# A minibinder at the strand edge of an EVE domain

The binder covers an exposed β-strand edge on an EVE domain from Pseudomonadota, along with the surfaces on either side of it. One flank is rich in aromatic side chains, and the other is a hydrophobic patch with a basic rim. The structures and binding effects described here are all computed, and none has been measured.

Target sequence: MTRYWIAVACYEHVRIGREGGFMQVCHGKATPLKRLREGDIVAYYSPTERLGEKSPCQSFTSIGRVAGGEPYQVHMFDEFYPYRRDVVWFDAQVARLDHCWPD

Starting binder, 82 residues: MAKYYIKSAELIGRDGKVLEKLPVDNEYDEDDNPLAELLDQMDGSALGEVEFDENGNIKNVYAYVDDPDKPYEAVKYTFEKR

Structure prediction before any mutation:
């Protein structure tokens, strides 16, 4: 049974994940990612365009299917070592939530 | 974004039972979208599992809690679409 999930990140971070084929949540924590199973559908909601800036986005900005594998830790920058989960992201505007979600 | 307002919020125990019903603010005007407002406040801290109704509208979102000191595992938000 396919499960459906919403995750939250600013659009800038969503774009990074789309380029890399992955997602991060909860400031890089592993435990939430362990709830996901291969084949689940995940959608990003973005409150803002960039973290820490007054640049509202307030839109669902990506949707994809969780890939196989376990969460894995990477080094992004400085002392930031987030966990990631691989995702096959669907094509952008054509795959907006209005089309992929029944409403 | 489609508009949803919060119909109920419930603390869900680790056995899946409703432990408590939380107060819900029903004072929404036509320009509000409480689902979007909830998501705006989440600061990337929760992963929400979504259940749809028979028409494909969002019905429930389970905001899972990663805190063993809490007596509940999730907050279940039930929505109604406008």
């Amino acid at each position: 049974m396919t499960r459906y999930w919403i995750a939250v990140a600013c659009y800038e971070h969503v774009r990074i994940g789309r380029e890399g084929g992955f997602m991060q949540v909860c400031h890089g924590k592993a435990t939430p990612l362990k709830r996901l199973r291969e084949g689940d559908i995940v959608a990003y909601y973005s409150p803002t365009e960039r973290l820490g800036e007054k640049s509202p986005c307030q839109s669902f900005t990506s949707i994809g299917r969780v890939a196989g594998g376990e969460p894995y830790q990477v080094h992004m920058f400085d002392e930031f070592y987030p966990y990631r989960r691989d995702v096959v992201w669907f094509d952008a505007q054509v795959a907006r939530l209005d089309h992929c979600w029944p409403d | 974004m489609a508009k949803y307002y919060i119909k109920s919020a419930e603390l869900i125990g680790r056995d899946g039972k409703v432990l408590e019903k939380l107060p819900v603010d029903n004072e929404y005007d036509e320009d509000d979208n409480p689902l979007a407002e909830l998501l705006d406040q989440m600061d990337g801290s929760a992963l929400g599992e979504v259940e749809f109704d028979e028409n494909g509208n969002i019905k429930n979102v389970y905001a899972y809690v990663d805190d063993p000191d809490k007596p509940y595992e999730a907050v279940k938000y039930t929505f109604e679409k406008r």

The binder's third strand pairs with the target's strand, with backbone hydrogen bonds from Gly48 to target Ile6 and from Val50 to target Tyr4. On one side, binder Leu47 sits among target Trp5, Ala7, Pro32 and Leu36. On the other, the binder's first helix brings Leu39 and Asp40 against target Tyr45.

All substitutions are in the binder. Each mutant is made from, and compared with, the best design so far, called the template.

## The binder's helix and the margins of the interface

Ala36→Ile + Asp43→Pro + Pro68→Asp is predicted to be tolerated, and the starting design remains the template. Ile36 rests against target Tyr45, which alanine only grazed, while neither new loop residue holds a contact. Binder Ala46 gains a backbone hydrogen bond to target Val8, but binder Gly44 loses its bond to target Cys26, so gains and losses may cancel.

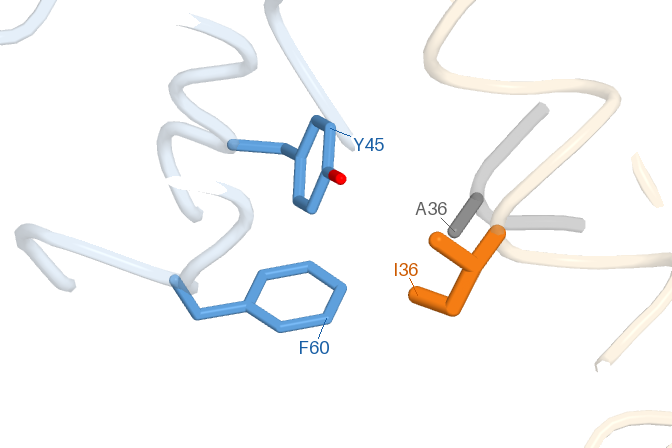
Ala36→Ile beside target Tyr45 and Phe60, with the old side chain in gray, the new one in orange and target residues in blue. These views use one predicted model apiece and draw its polar contacts as dashes; the description keeps to bonds found in a majority of the models.

Phe52→Tyr + Gly56→Phe + Lys81→Asn makes no appreciable difference to predicted binding and is not kept. Phe52, on the pairing strand, lies against target Tyr4, Trp101 and Pro102, whereas tyrosine retains only Tyr4. The new ring at loop position 56 finds no steady partner, and position 81 has none before or after. The contacts do not explain why the reduced packing costs so little.

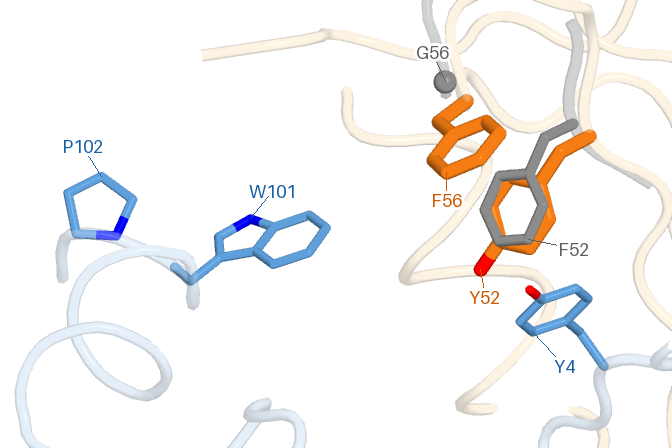
Phe52→Tyr and Gly56→Phe with target Tyr4, Trp101 and Pro102.

## The loop facing the basic rim

The prediction for Asp43→Leu + Asp66→Ser + Lys81→His is also neutral, leaving the template unchanged. Asp66 leans on target Thr31, while serine merely brushes target Lys29 and Pro32. Leu43 and His81 make no lasting contact. A salt bridge appears between binder Glu73 and target Arg35, perhaps offset by lost packing from binder Met1 and Met42.

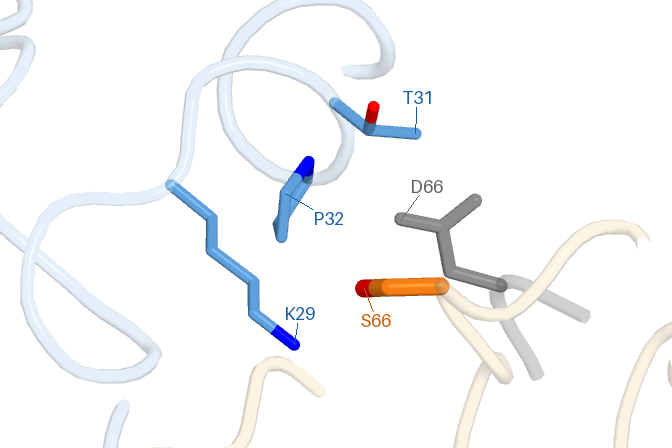
Asp66→Ser with target Lys29, Thr31 and Pro32.

Ala36→Ile + Asp66→Ala + Pro68→Asp is predicted to be advantageous and becomes the template. Ile36 again meets target Tyr45, and Asp68 just reaches target Thr31. Residue 66 exchanges target Thr31 for Cys26, and neighbouring binder Asp67 forms a salt bridge with target Lys29. A small, uncharged residue at 66 may let the loop settle better. Still, the earlier mutant with Ile36 and Asp68 also carried Pro43, so the comparison does not isolate alanine.

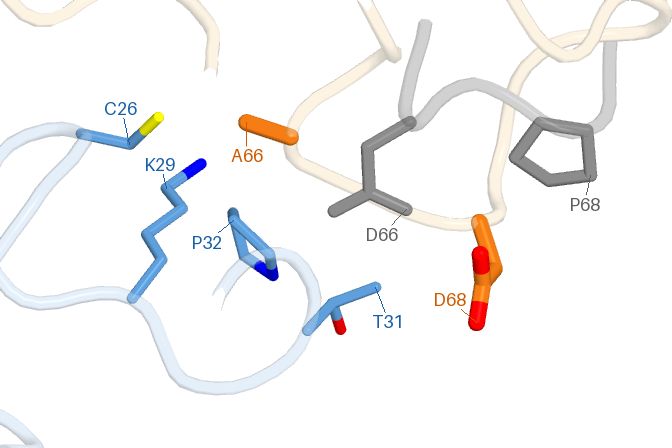
Asp66→Ala and Pro68→Asp with target Cys26, Lys29, Thr31 and Pro32.

## The pairing strand and its neighbours

On this template, Leu47→Phe is predicted to be tolerated, without a gain that would carry it forward. The ring keeps leucine's contacts with target Trp5, Ala7, Pro32 and Leu36 and extends to Val25. The patch apparently accepts a larger hydrophobe in this setting without rewarding it.

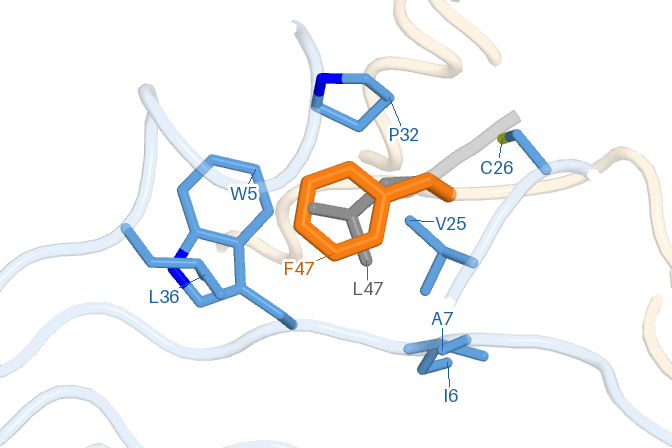
Leu47→Phe among target Trp5, Ala7, Val25, Pro32 and Leu36.

Gly48→Phe + Ala66→Asp comes out neutral in the prediction, so the template stands. Phe48 preserves the backbone bond to target Ile6 and adds side-chain contact with target Val8. Asp66 leaves target Cys26 for Thr31 and Pro32 and pairs its charge with target Arg35. From this mutant alone, the substitutions could be individually silent or could oppose each other.

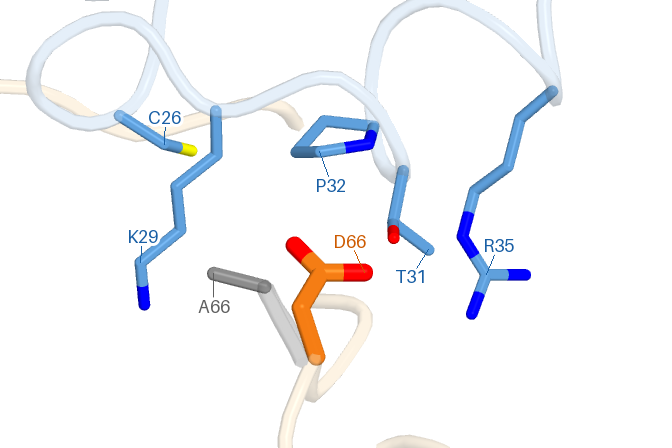
Ala66→Asp with target Cys26, Thr31, Pro32 and Arg35.

By itself, Gly48→Phe is predicted to be advantageous, and it joins the template. Glycine offered only its backbone, whereas phenylalanine keeps the strand pairing and covers target Ile6 and Val8. The binder's helix also gains contacts, Ile36 with target Phe60 and Leu39 with target Val8, although binder Asp40 loses its hydrogen bond to target Gln58. Burial of the hydrophobic strand face is the likely benefit. The comparison also implies that Asp66 cancelled this gain in the preceding mutant, despite its salt bridge.

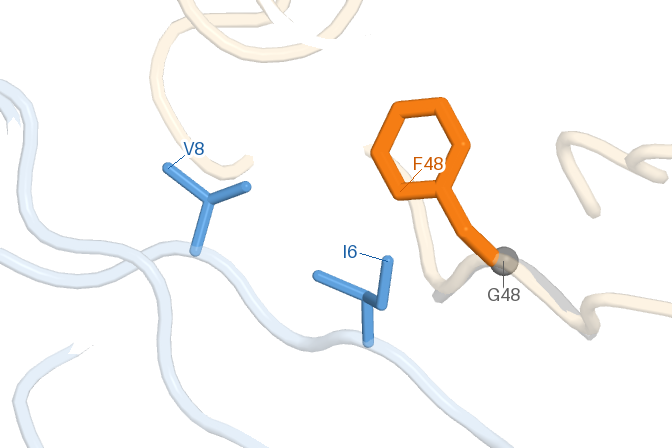
Gly48→Phe beside target Ile6 and Val8.

Glu49→Lys + Asp68→Gln is tolerated in the model but is not adopted. Lysine lies on target Trp5 as glutamate did, though it puts a positive charge near target Arg3. Gln68 turns a glancing contact with target Thr31 into a hydrogen bond, while binder Asp67 loses its salt bridge to target Lys29. The new bond may compensate for poorer electrostatics.

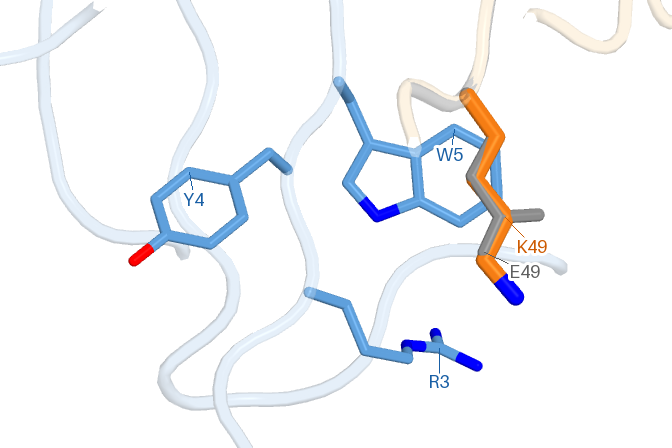
Glu49→Lys with target Arg3, Tyr4 and Trp5.

Leu47→Tyr is predicted to be damaging, so leucine stays. Tyrosine keeps target Trp5 and Pro32 but gives up Ala7, reaching instead to target Cys26 and hydrogen bonding with Arg35. Binder Leu39 also comes off target Val8. The hydroxyl's need for a polar partner plausibly draws the ring away from the position that suits leucine.

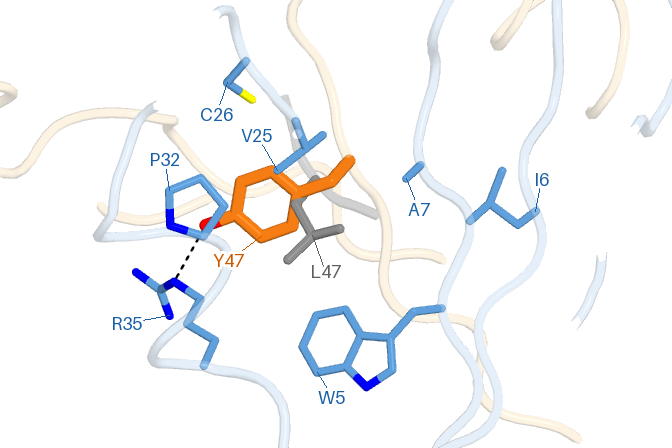
Leu47→Tyr with target Trp5, Ala7, Cys26, Pro32 and Arg35.

For Ala46→Ile + Phe52→Arg + Tyr64→Arg, the predicted effect is severely damaging, and the mutant is dropped. Ile46, like alanine, only skims target Cys26. Arg52 loses the aromatic packing against target Tyr4 and Trp101. Arg64, on the binder's fourth strand, still lies against target Trp5 and Arg35, but now sets like charges together. Both lost packing and repulsion are reasonable causes, and their shares cannot be separated.

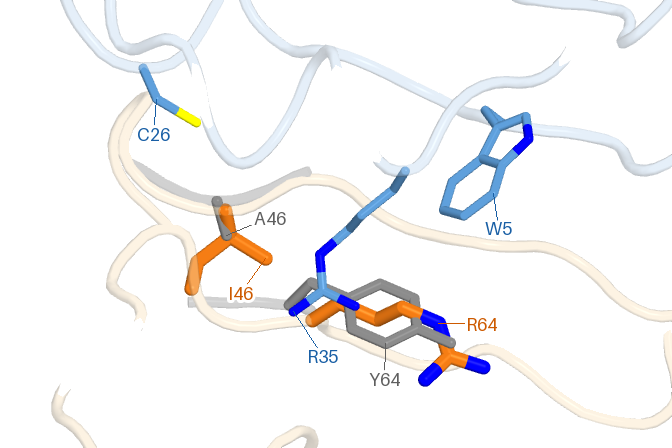
Tyr64→Arg and Ala46→Ile with target Trp5, Cys26 and Arg35.

Leu47→Phe, now made with Phe48 in the template, is predicted to be damaging and is set aside. Beyond leucine's partners, the ring reaches target Ile6, Met23, Val25 and Leu36, yet binder Leu39 loses target Val8. The same substitution was tolerated beside Gly48. Once the neighbouring ring and the helix fit against the target, extra bulk at 47 may disturb that arrangement.

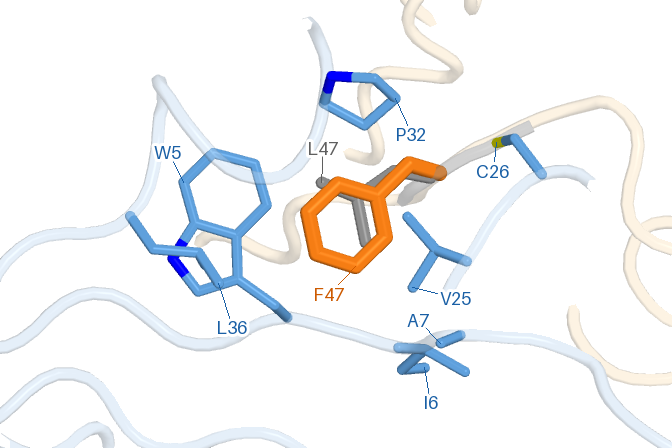
Leu47→Phe with target Trp5, Ile6, Ala7, Val25, Pro32 and Leu36.

## The helix over the aromatic flank

The model finds Asp40→Ala + Ala66→Val damaging, and neither substitution is retained. Asp40 both hydrogen bonds to target Tyr45 and rests against it, and alanine does neither. Val66 keeps target Cys26 and adds Lys29, while binder Phe48 slips off the side chain of target Ile6. Losing the helix's polar anchor is a plausible cause, though valine may contribute.

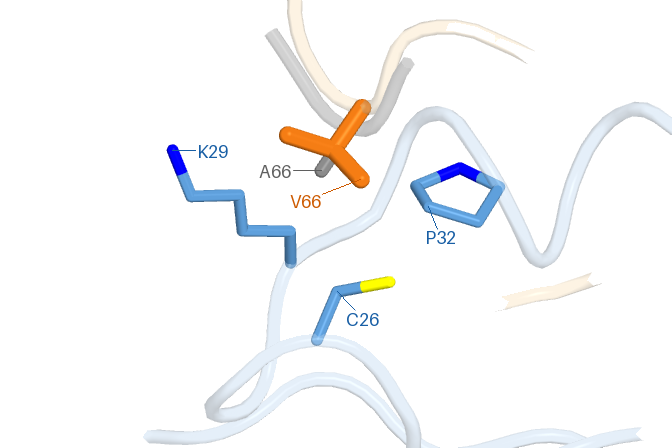
Ala66→Val with target Cys26, Lys29 and Pro32.

Asn33→Gln + Leu39→Met is likewise predicted to be damaging, so the template holds. Loop position 33 has no stable contact in either form. Leu39 spans target Ile6, Val8, Tyr45 and Phe60, and methionine keeps all but Val8. Branched leucine may fill this space better than a flexible, unbranched chain, although an indirect effect of Gln33 is not excluded.

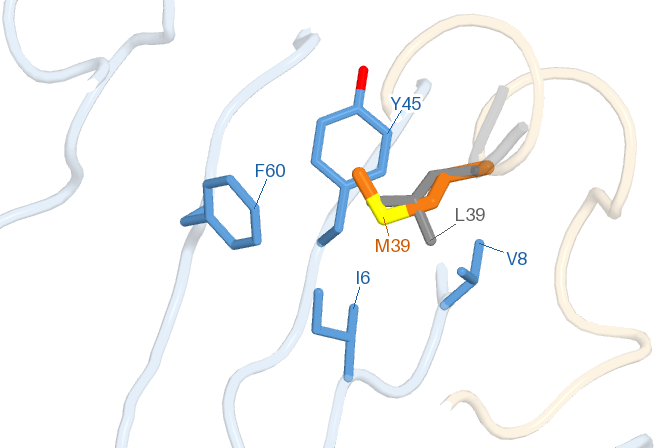
Leu39→Met among target Ile6, Val8, Tyr45 and Phe60.

Met1→Phe + Ile36→Phe is predicted to be tolerated and goes no further. The binder's first residue has no steady partner either way, and Phe36 covers target Tyr45 and Phe60 just as isoleucine does. Binder Glu49 gains a salt bridge to target Arg3, with no evident net benefit. Isoleucine seems large enough for this site.

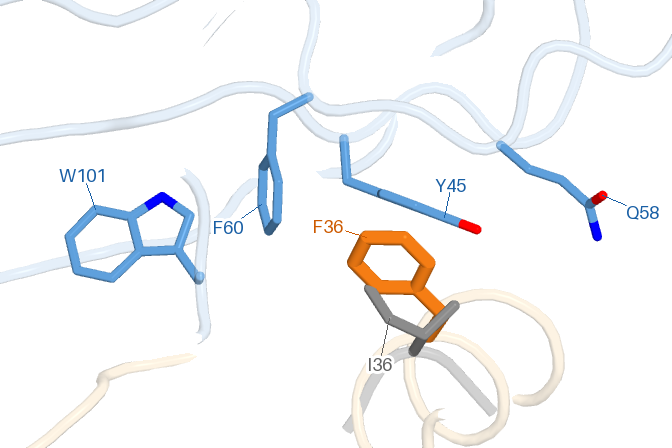
Ile36→Phe with target Tyr45, Gln58, Phe60 and Trp101.

## Between the helix and the pairing strand

Asp32→Tyr + Met42→Val is advantageous in the prediction, and both substitutions enter the template. Loop position 32 makes no lasting contact before or after. Met42 no longer holds the target in the preceding template, whereas the shorter valine sits on target Val8. Nearby, binder Ser45 gains hydrogen bonds to the backbone of target Val8 and Cys26, and binder Leu35 meets target Ile6. Valine may help seat the connecting loop, but it is not tested apart from Tyr32.

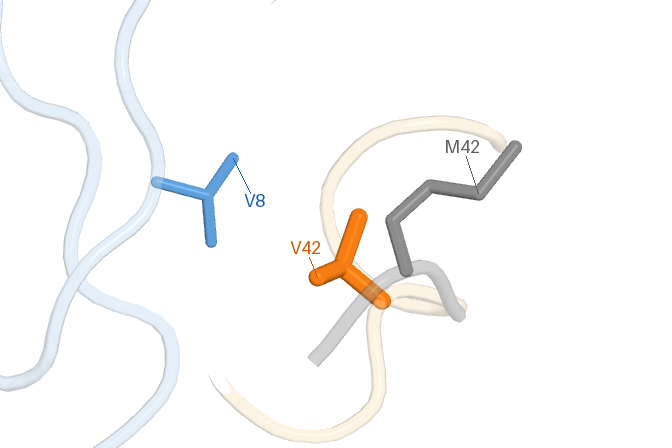
Met42→Val beside target Val8.

Pro34→Ala + Ala46→Phe is predicted to be advantageous as well and gives the next template. Position 34, in the helix, stays clear of the target, and Phe46 simply keeps the backbone bond to target Val8 that alanine already makes. Elsewhere, binder Met1 and Leu47 regain target Phe60 and Leu36 respectively, while binder Leu35 loses target Ile6. These contacts do not readily explain the gain. Alanine generally suits helices and phenylalanine suits strands, so the effect could lie in the binder's own conformation.

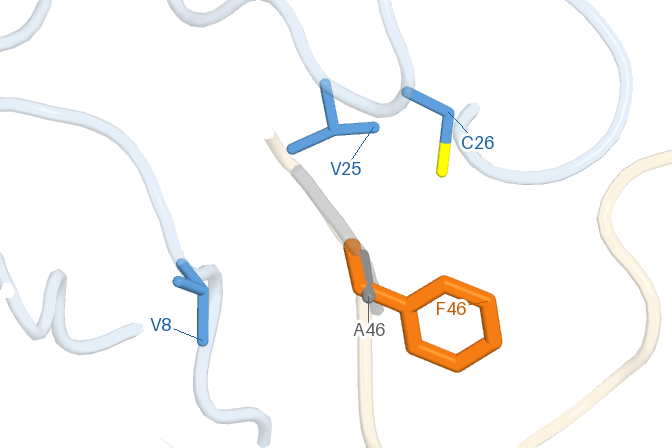
Ala46→Phe with target Val8, Val25 and Cys26.

Val42→Ser + Ala66→Asp has a damaging predicted effect and is not carried forward. Serine scarcely reaches target Val8, and binder Ser45 loses its hydrogen bonds to the target backbone. Asp66 again trades target Cys26 for Thr31, Pro32 and a salt bridge with Arg35. Either substitution could be responsible, since aspartate was unfavorable here before and serine removes a hydrophobic contact.

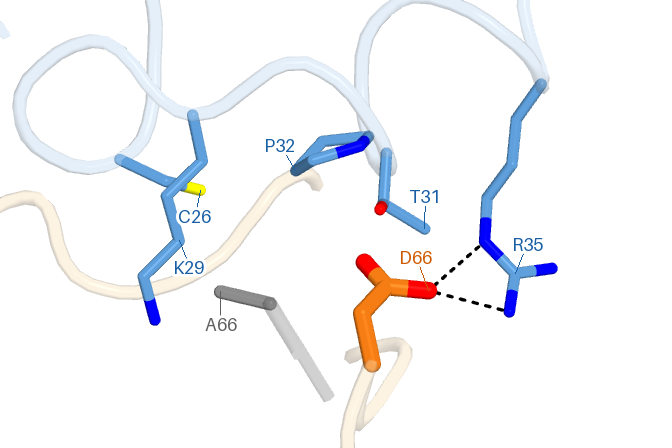
Ala66→Asp with target Cys26, Lys29, Thr31, Pro32 and Arg35.

## The whole interface

The best design is the template that results from Pro34→Ala + Ala46→Phe. In full, it carries Asp32→Tyr + Pro34→Ala + Ala36→Ile + Met42→Val + Ala46→Phe + Gly48→Phe + Asp66→Ala + Pro68→Asp. It is predicted to be far better than the starting binder, and its interface is modelled with confidence.

Final binder: MAKYYIKSAELIGRDGKVLEKLPVDNEYDEDYNALIELLDQVDGSFLFEVEFDENGNIKNVYAYVADDDKPYEAVKYTFEKR

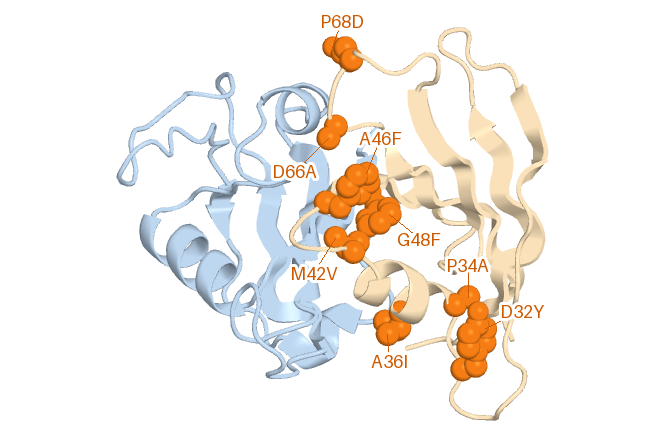
The final complex, with the target in pale blue, the binder in pale orange and the side chains that differ from the start as orange spheres.

The predictions favor a binder that pairs its backbone with target Tyr4, Ile6 and Val8, here through binder positions 50, 48 and 46, and covers both faces of that strand with hydrophobic side chains. The clearest single gain is phenylalanine at binder 48, over target Val8. On the opposite face, leucine suits binder 47, where tyrosine is damaging and phenylalanine is at best neutral.

Over target Tyr45 and Phe60, the favored helix has isoleucine or phenylalanine at 36, leucine at 39 and a hydrogen-bonding aspartate at 40. A compact hydrophobe at binder 42 accompanies the bonds from Ser45 to the target backbone, and aromatic residues at binder 52 and 64 cover target Tyr4 and Trp5. These preferences come from combined substitutions and are less certain.

At the basic rim, the predictions favor alanine at binder 66, against target Cys26, with binder Asp67 meeting target Lys29. They argue against aspartate at 66, against replacing the aromatics at 52 and 64 together with arginine, and against changes that pull binder Leu39 off target Val8. A new hydrogen bond or salt bridge to target Arg35 is not expected to make up for a poorer hydrophobic fit.